An isoleucine on a helix sat at the heart of this site, a hydrophobic side chain with a glutamate and a lysine for near neighbours. The target was an anti-sigma factor antagonist from Spirochaetota, possibly a single domain of it, and the binder was an antibody Fv. All structures and effects described here came from computation, not from experiment.

Target: MKYVLEEGKGSVTIKIEEELLNTQNSEELKTILNELYIKGNRQIEMDLSRVKATNSSGIGKILFFYKKLSEEGGSLKIKAISKDLKETFKLLRLDKLFNL

Starting design: VH: DVQLQESGPSLVKPSQTLSLTCSVTGDSISSNAYSWIRKFPGNRLEYMGFVSSNGRTFYNPSLKSRISITRDTSKNQYYLDLNSVTTEDTATYYCANLSGTYWGQGTLVTVSA VL: DIVLTQSPATLSVTPGNSVSLSCRASQSIDMYLHWYQQKSHESPRLLIKYVSTLLSGIPSRFSGSGSGTDFTLSINSVETEDFGMYFCQQRLTYPLTFGGGTKLEIK

Backbone model:
């Protein structure tokens, strides 16, 4: 999976450089997010502006880490999102959860 | 090539502070997270804690107020202090990077009167 | 804390035969499980990350499987250099915890 990490002063941003977040690369995403968590990151931001579509596996990975970080006083935020993917989040009632 | 080596006393008396040093070569400790792990007699491993690349620490709650992990980035070393030791702290102590891909050789510390 | 229970505690095997080592978690850890090997007088060596991903340089006779609470390390055609201790470790949440280990020894 192609991605870029950008470290801030209290957060890390992962920008997904894939147009499709499918079952295969969402497993890689899960691994990358866990490594950020294990390294001590508790404020994680996702840039999904290049992602046009995903499936239940991709959504599930994002929701899993949202809950995990929230329970430990951190956050998983969506910094940017494509128009197409935002409509998918609205259909799933996830837009309010991520303030979209 | 990354190498880690523990150093410190092999014998510590009860109620004293156990202090160990991990010397790192081949990598900068300011760029990665580094851990202390110990192995008790009987082969039980315990993850003690780590210091992150930004200097923030995470400790096993079982060691809570007794443990301190610090570092000196100019010497490329990080340290373990374990206060108020008892004989139950007798173990082989390892330093390792957080991912677990590089480990020191380990140092046996015996806590005995 | 998440408890990892490894079984059997000791496994005796003749070189050339295959074995499976079990690791069971007290609660679901999804796929956040690593396997380590420790031979006599050596430090632990990471063999497998995230259930099934072999580290570079690890022989293909090693494999891992499982998810959730039940995990297995398999060694196909055990070689003499494989004898030693094997530990699982969960990496889902802090504190990171290890299993009690399985000793693989010559029969």
């Amino acid at each position: 999976m192609k991605y870029v990490l950008e470290e801030g002063k209290g957060s890390v941003t992962i920008k997904i450089e894939e147009e499709l977040l499918n079952t295969q690369n969402s497993e890689e995403l899960k691994t990358i997010l866990n490594e950020l968590y294990i390294k001590g990151n508790r404020q994680i931001e996702m840039d999904l502006s290049r992602v046009k579509a995903t499936n239940s596996s991709g959504i599930g990975k994002i929701l899993f880490f949202y809950k995990k970080l929230s329970e430990e006083g951190g956050s998983l935020k969506i910094k940017a999102i494509s128009k197409d993917l935002k409509e998918t989040f609205k259909l799933l009632r996830l837009d309010k959860l991520f303030n979209l | 090539d990354v190498q880690l080596q523990e150093s410190g006393p092999s014998l510590v008396k009860p109620s004293q502070t156990l202090s160990l040093t991990c010397s790192v070569t081949g990598d900068s400790i300011s760029s990665n997270a580094y851990s202390w792990i110990r192995k008790f007699p009987g082969n039980r491993l315990e993850y003690m804690g780590f210091v992150s690349s930004n200097g923030r620490t995470f400790y096993n709650p079982s060691l809570k107020s007794r443990i301190s992990i610090t570092r000196d980035t100019s010497k490329n070393q990080y340290y373990l202090d374990l206060n108020s030791v008892t004989t139950e702290d007798t173990a082989t102590y390892y330093c390792a990077n957080l991912s677990g891909t590089y480990w020191g050789q380990g140092t046996l510390v015996t806590v005995s009167a | 804390d998440i408890v990892l229970t490894q079984s059997p505690a000791t496994l005796s095997v003749t070189p050339g035969n295959s074995v499976s080592l079990s690791c069971r978690a007290s609660q679901s850890i999804d796929m956040y499980l690593h396997w380590y090997q420790q031979k006599s007088h050596e430090s632990p060596r990471l063999l497998i990350k995230y259930v099934s991903t072999l580290l570079s340089g690890i022989p293909s006779r090693f494999s891992g499987s499982g998810s959730g609470t039940d995990f297995t390390l398999s060694i196909n055609s055990v070689e003499t250099e494989d004898f030693g201790m094997y530990f699982c470790q969960q990496r889902l949440t802090y504190p990171l915890t290890f299993g009690g280990g399985t000793k693989l020894e010559i029969k």

Residues were numbered sequentially along each chain, without an antibody numbering scheme. Each design was made from the best one so far, called the working design.

The first design put aspartate in place of heavy-chain Phe50, which lay against target Lys39. Predicted engagement with the target faded sharply, and no reliable pose emerged. Aspartate can pair with lysine, but the ring's contact with the lysine's hydrocarbon stem probably mattered more.

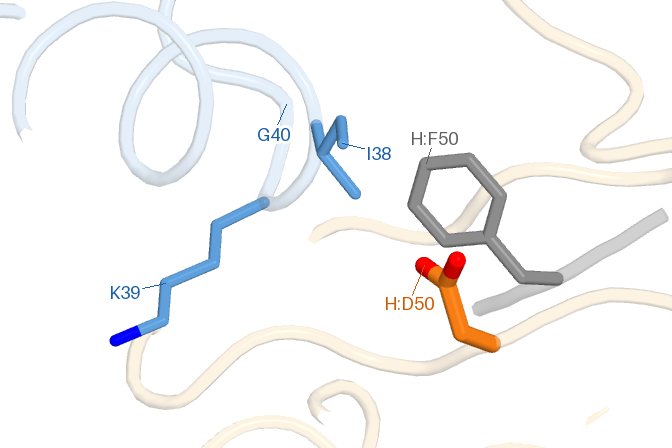
Aspartate in place of heavy-chain Phe50 near target Ile38, Lys39 and Gly40, with the old side chain gray, the new one orange and the target's residues blue. Dashes in these pictures mark polar contacts in a single prediction; the discussion ignores those that don't recur across predictions.

Next came lysine in place of heavy-chain Ser31, which had no stable contact with the target. Benchmarked against the working design, it ranked about equally for predicted binding and was not kept. The lysine found no partner either.

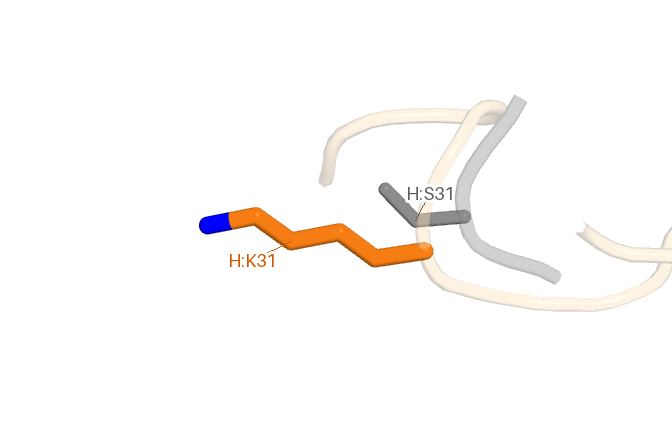
Lysine in place of heavy-chain Ser31, with no target residue near enough to draw.

One design combined tyrosine in place of heavy-chain Phe58, serine in place of heavy-chain Leu98 and proline in place of light-chain Leu92. The phenylalanine had touched target Gly40, and Leu98 target Ile38 and Lys39. Leu92 had met target Phe64 and made a backbone hydrogen bond to target Lys68. Together these were a large predicted setback, leaving no dependable pose. Serine offers little packing surface and proline constrains the backbone, but neither could be singled out.

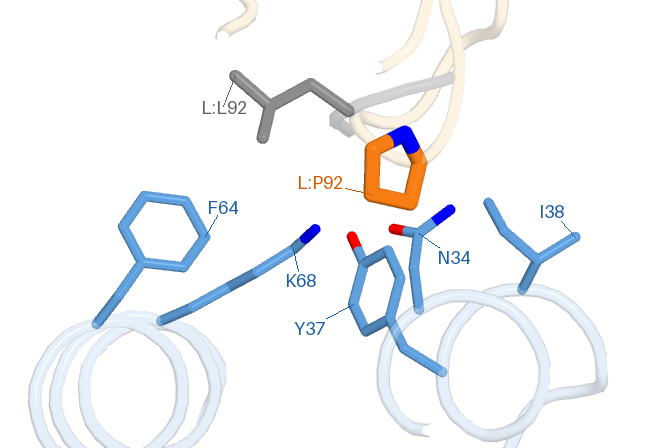
Proline in place of light-chain Leu92, laid onto the earlier pose, with target Asn34, Tyr37, Ile38, Phe64 and Lys68.

Aspartate then went in place of light-chain Thr93, a hydrogen-bond partner of target Tyr37. Engagement likely faded, and the complex could not be modelled with confidence. The new negative charge may have been repelled by nearby target Glu72.

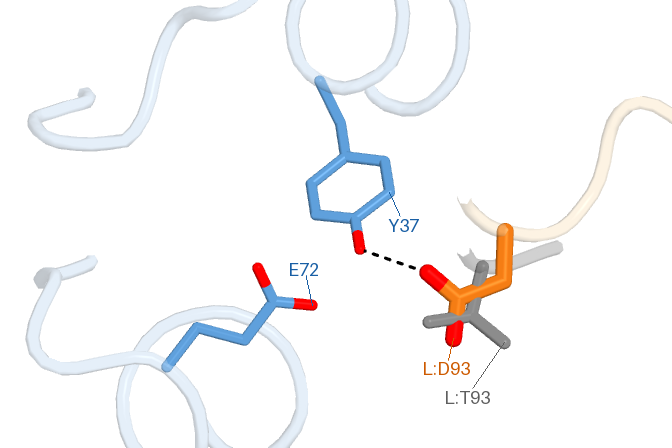
Aspartate in place of light-chain Thr93, with target Tyr37 and Glu72.

Three heavy-chain changes followed: glycine in place of Ser52, tryptophan in place of Phe58 and glutamine in place of Leu98. The serine had grazed target Lys39, the phenylalanine had met target Gly40, and the leucine had covered target Ile38 and Lys39. This variant ranked higher for predicted binding and became the working design.

Heavy-chain Gln98 still lay against target Ile38 and also hydrogen-bonded to its backbone. The glycine only brushed target Lys39, and the tryptophan made no lasting contact. Heavy-chain Phe50 now reached target Gly40, and light-chain Tyr94 reached target Tyr37. Glutamine's amide plausibly suited an exposed backbone group, though the credit belonged to the set.

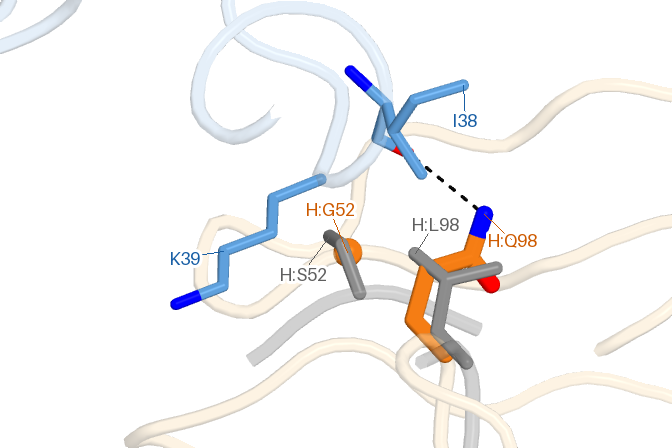
Glutamine in place of heavy-chain Leu98 and glycine in place of heavy-chain Ser52, with target Ile38 and Lys39.

Phenylalanine was tried in place of light-chain Tyr50, which rested on target Thr31 and Glu35 and hydrogen-bonded to the glutamate. The change was a severe predicted setback, with no trustworthy pose. Keeping a bulky ring beside the carboxylate without a hydroxyl to satisfy it may have been costly.

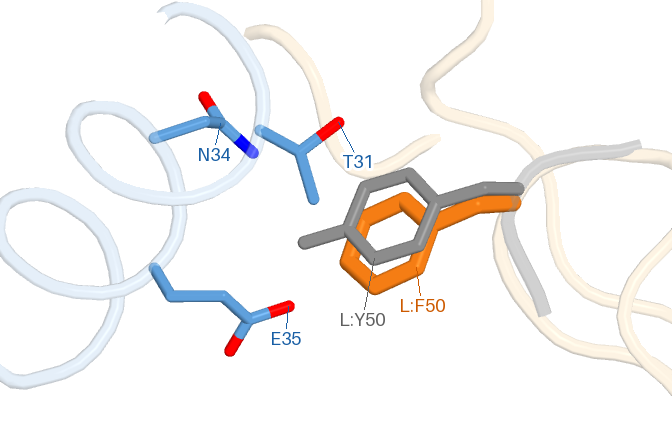
Phenylalanine in place of light-chain Tyr50, laid onto the earlier pose, with target Thr31, Asn34 and Glu35.

Another design placed tyrosine at heavy-chain Phe50, threonine at light-chain Tyr50 and valine at light-chain Thr93. The old residues had respectively touched target Gly40, engaged target Thr31 and Glu35, and skimmed target Tyr37, Lys68 and Glu72. Predicted engagement fell steeply. Without a reliable pose, the loss could not be apportioned.

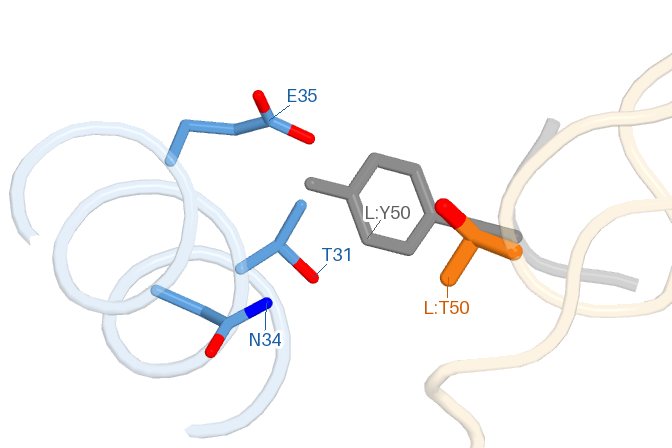
Threonine in place of light-chain Tyr50, with target Thr31, Asn34 and Glu35.

Phenylalanine then went in place of light-chain Tyr32, which lay against target Lys30 and Asn34. The variant ranked higher for predicted binding and was carried forward. The ring kept those contacts and reached target Phe64 and Phe65, as the tyrosine had in the starting design. Losing the hydroxyl probably suited this aromatic patch.

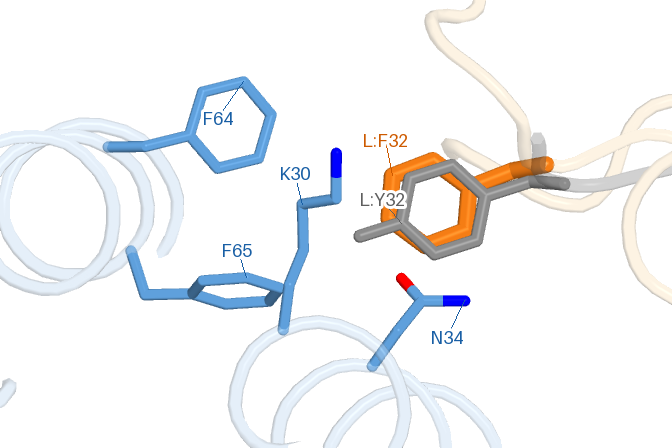
Phenylalanine in place of light-chain Tyr32, with target Lys30, Asn34, Phe64 and Phe65.

Isoleucine was put in place of light-chain Tyr50, still engaged with target Thr31 and Glu35. This was roughly neutral for predicted binding, and tyrosine stayed. Isoleucine only grazed target Glu35, so the hydrogen bond was apparently dispensable here. The contacts did not explain why it fared better than phenylalanine, although the working design had changed in between.

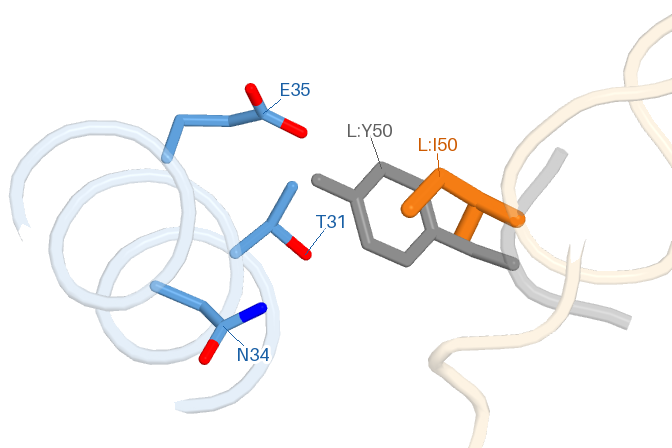
Isoleucine in place of light-chain Tyr50, with target Thr31, Asn34 and Glu35.

Next was glutamate in place of light-chain Arg91, which lay on target Ile38 and made a backbone hydrogen bond to target Asn34. Predicted engagement faded drastically, and no credible pose remained. The reversed charge probably clashed with target Glu35, while the shorter side chain offered less packing.

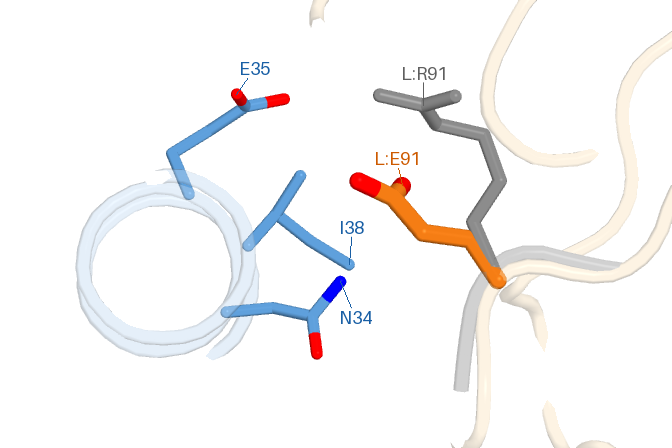
Glutamate in place of light-chain Arg91, laid onto the earlier pose, with target Asn34, Glu35 and Ile38.

Tyrosine went in place of heavy-chain Asn32, which just brushed target Lys39. The variant ranked lower for predicted binding. The ring made no stable contact and may have disturbed its own loop.

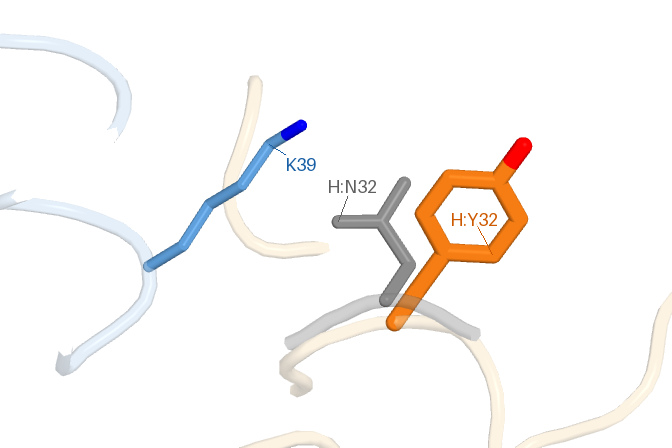
Tyrosine in place of heavy-chain Asn32, with target Lys39.

Serine was restored in place of heavy-chain Gly52, at the fringe of target Lys39. This was a predicted improvement and was kept. The contact remained marginal and did not explain the gain, though serine may have steadied the loop.

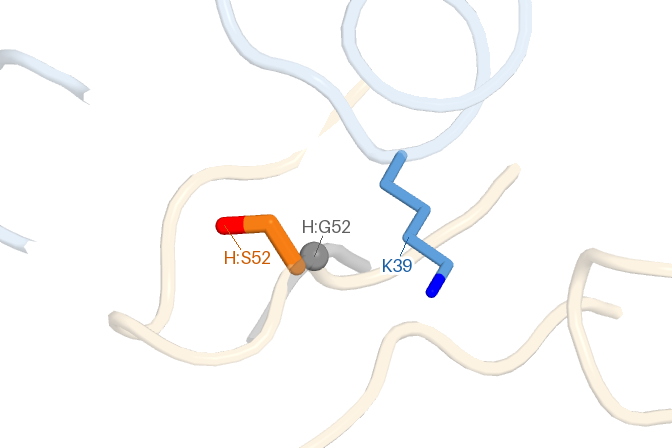
Serine in place of heavy-chain Gly52, with target Lys39.

Leucine was tried in place of light-chain Tyr94, which covered target Tyr37 and Ile38 and hydrogen-bonded to the latter's backbone. Engagement likely weakened greatly. Leucine kept only the packing on target Ile38, a contact that heavy-chain Gln98 lost and heavy-chain Phe50 gained. Light-chain Arg91 formed a salt bridge with target Glu35. In these surroundings, that apparently did not repay the lost contacts.

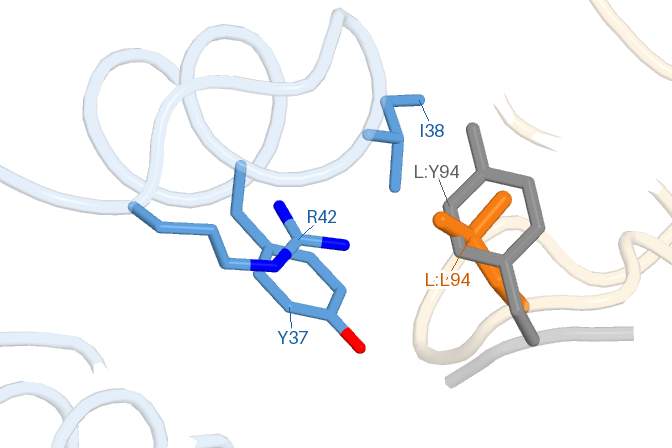
Leucine in place of light-chain Tyr94, with target Tyr37, Ile38 and Arg42.

The same leucine in place of light-chain Tyr94 was then joined by tyrosine in place of heavy-chain Arg56 and arginine in place of light-chain Pro95. The old arginine had skimmed target Gly40, and the proline had no regular contact. This variant ranked higher for predicted binding and became the working design.

Heavy-chain Tyr56 lay against target Arg42, and light-chain Leu94 now reached both target Tyr37 and Ile38. Light-chain Arg95 made no lasting contact. Light-chain Arg91 again paired with target Glu35, while light-chain Leu96 left target Ile38. Since leucine alone had fared badly, one or both companions evidently mattered. An aromatic ring suits arginine better than another positive charge does, and removing proline may have let the loop reseat the leucine.

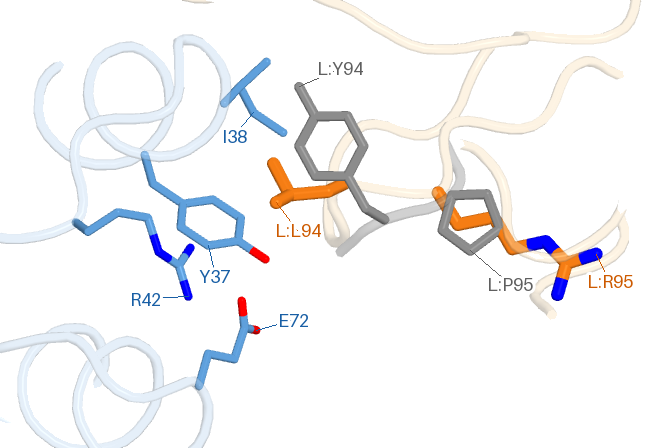
Leucine in place of light-chain Tyr94 and arginine in place of light-chain Pro95, with target Tyr37, Ile38, Arg42 and Glu72.

Leucine in place of heavy-chain Gln98 came with tyrosine in place of both light-chain Phe32 and Leu94. The glutamine had bonded to the backbone of target Ile38 and touched that residue and Lys39. The phenylalanine had met target Lys30, Asn34 and Phe64, and the leucine target Tyr37 and Ile38. These reversions were a major predicted setback, without a dependable pose. The original residues may no longer have fitted their altered neighbours.

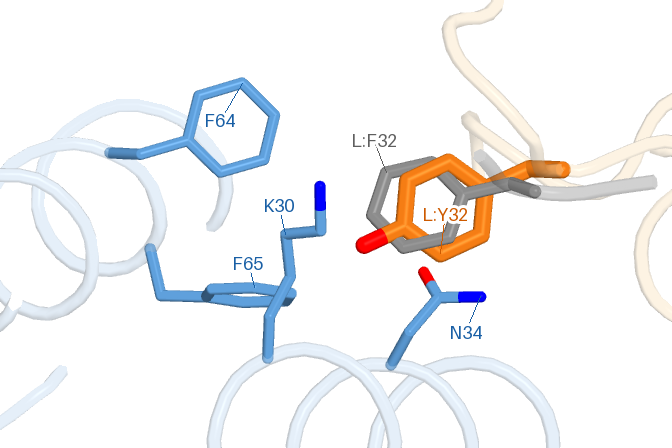
Tyrosine in place of light-chain Phe32, with target Lys30, Asn34, Phe64 and Phe65.

A further design placed tyrosine at heavy-chain Phe50, leucine at light-chain Asp30 and serine at light-chain Tyr50. The phenylalanine had covered target Lys39 and Gly40, and the aspartate had formed a salt bridge with target Lys30. The tyrosine had touched target Thr31, Asn34 and Glu35, hydrogen-bonding to the last two. Predicted engagement dropped sharply, and no reliable pose was found. Several polar interactions were removed at once, so no single cause stood out.

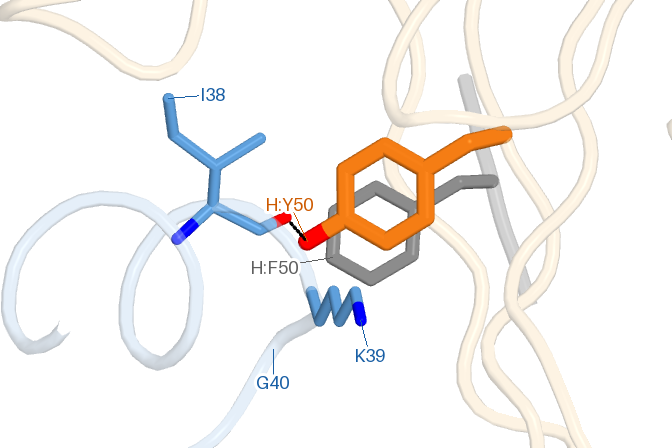
Tyrosine in place of heavy-chain Phe50, with target Ile38, Lys39 and Gly40.

The best design overall carried heavy-chain Tyr56, Trp58 and Gln98 with light-chain Phe32, Leu94 and Arg95. Its predicted binding ranked far above the start, and its interface was modelled with confidence.

Final design: VH: DVQLQESGPSLVKPSQTLSLTCSVTGDSISSNAYSWIRKFPGNRLEYMGFVSSNGYTWYNPSLKSRISITRDTSKNQYYLDLNSVTTEDTATYYCANQSGTYWGQGTLVTVSA VL: DIVLTQSPATLSVTPGNSVSLSCRASQSIDMFLHWYQQKSHESPRLLIKYVSTLLSGIPSRFSGSGSGTDFTLSINSVETEDFGMYFCQQRLTLRLTFGGGTKLEIK

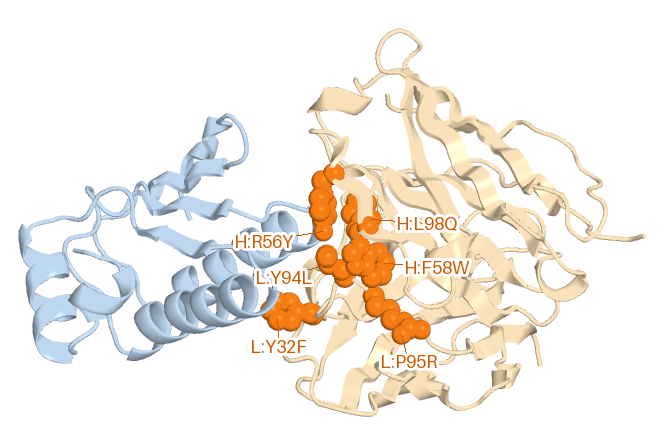
The whole final complex, with the target pale blue, the binder pale orange and the side chains that differ from the start as orange spheres.

The predictions favored surrounding target Ile38 with side chains long enough to pack against it: heavy-chain Gln98, which also bonded to its backbone, and light-chain Arg91 and Leu94. That leucine was favored only alongside its companion changes. Aromatic rings suited the flanks, with heavy-chain Phe50 on target Lys39 and Gly40, heavy-chain Tyr56 on target Arg42, and light-chain Phe32 near target Phe64. Complementary polar groups completed the modelled site, with light-chain Asp30 facing target Lys30, and light-chain Arg91 and Tyr50 facing target Glu35.

The predictions disfavored acidic residues at heavy-chain 50 and light-chain 91 and 93, phenylalanine at light-chain 50, and tyrosine at heavy-chain 32. They also suggested judging each change in context, because the same side chain could fare very differently as other residues changed.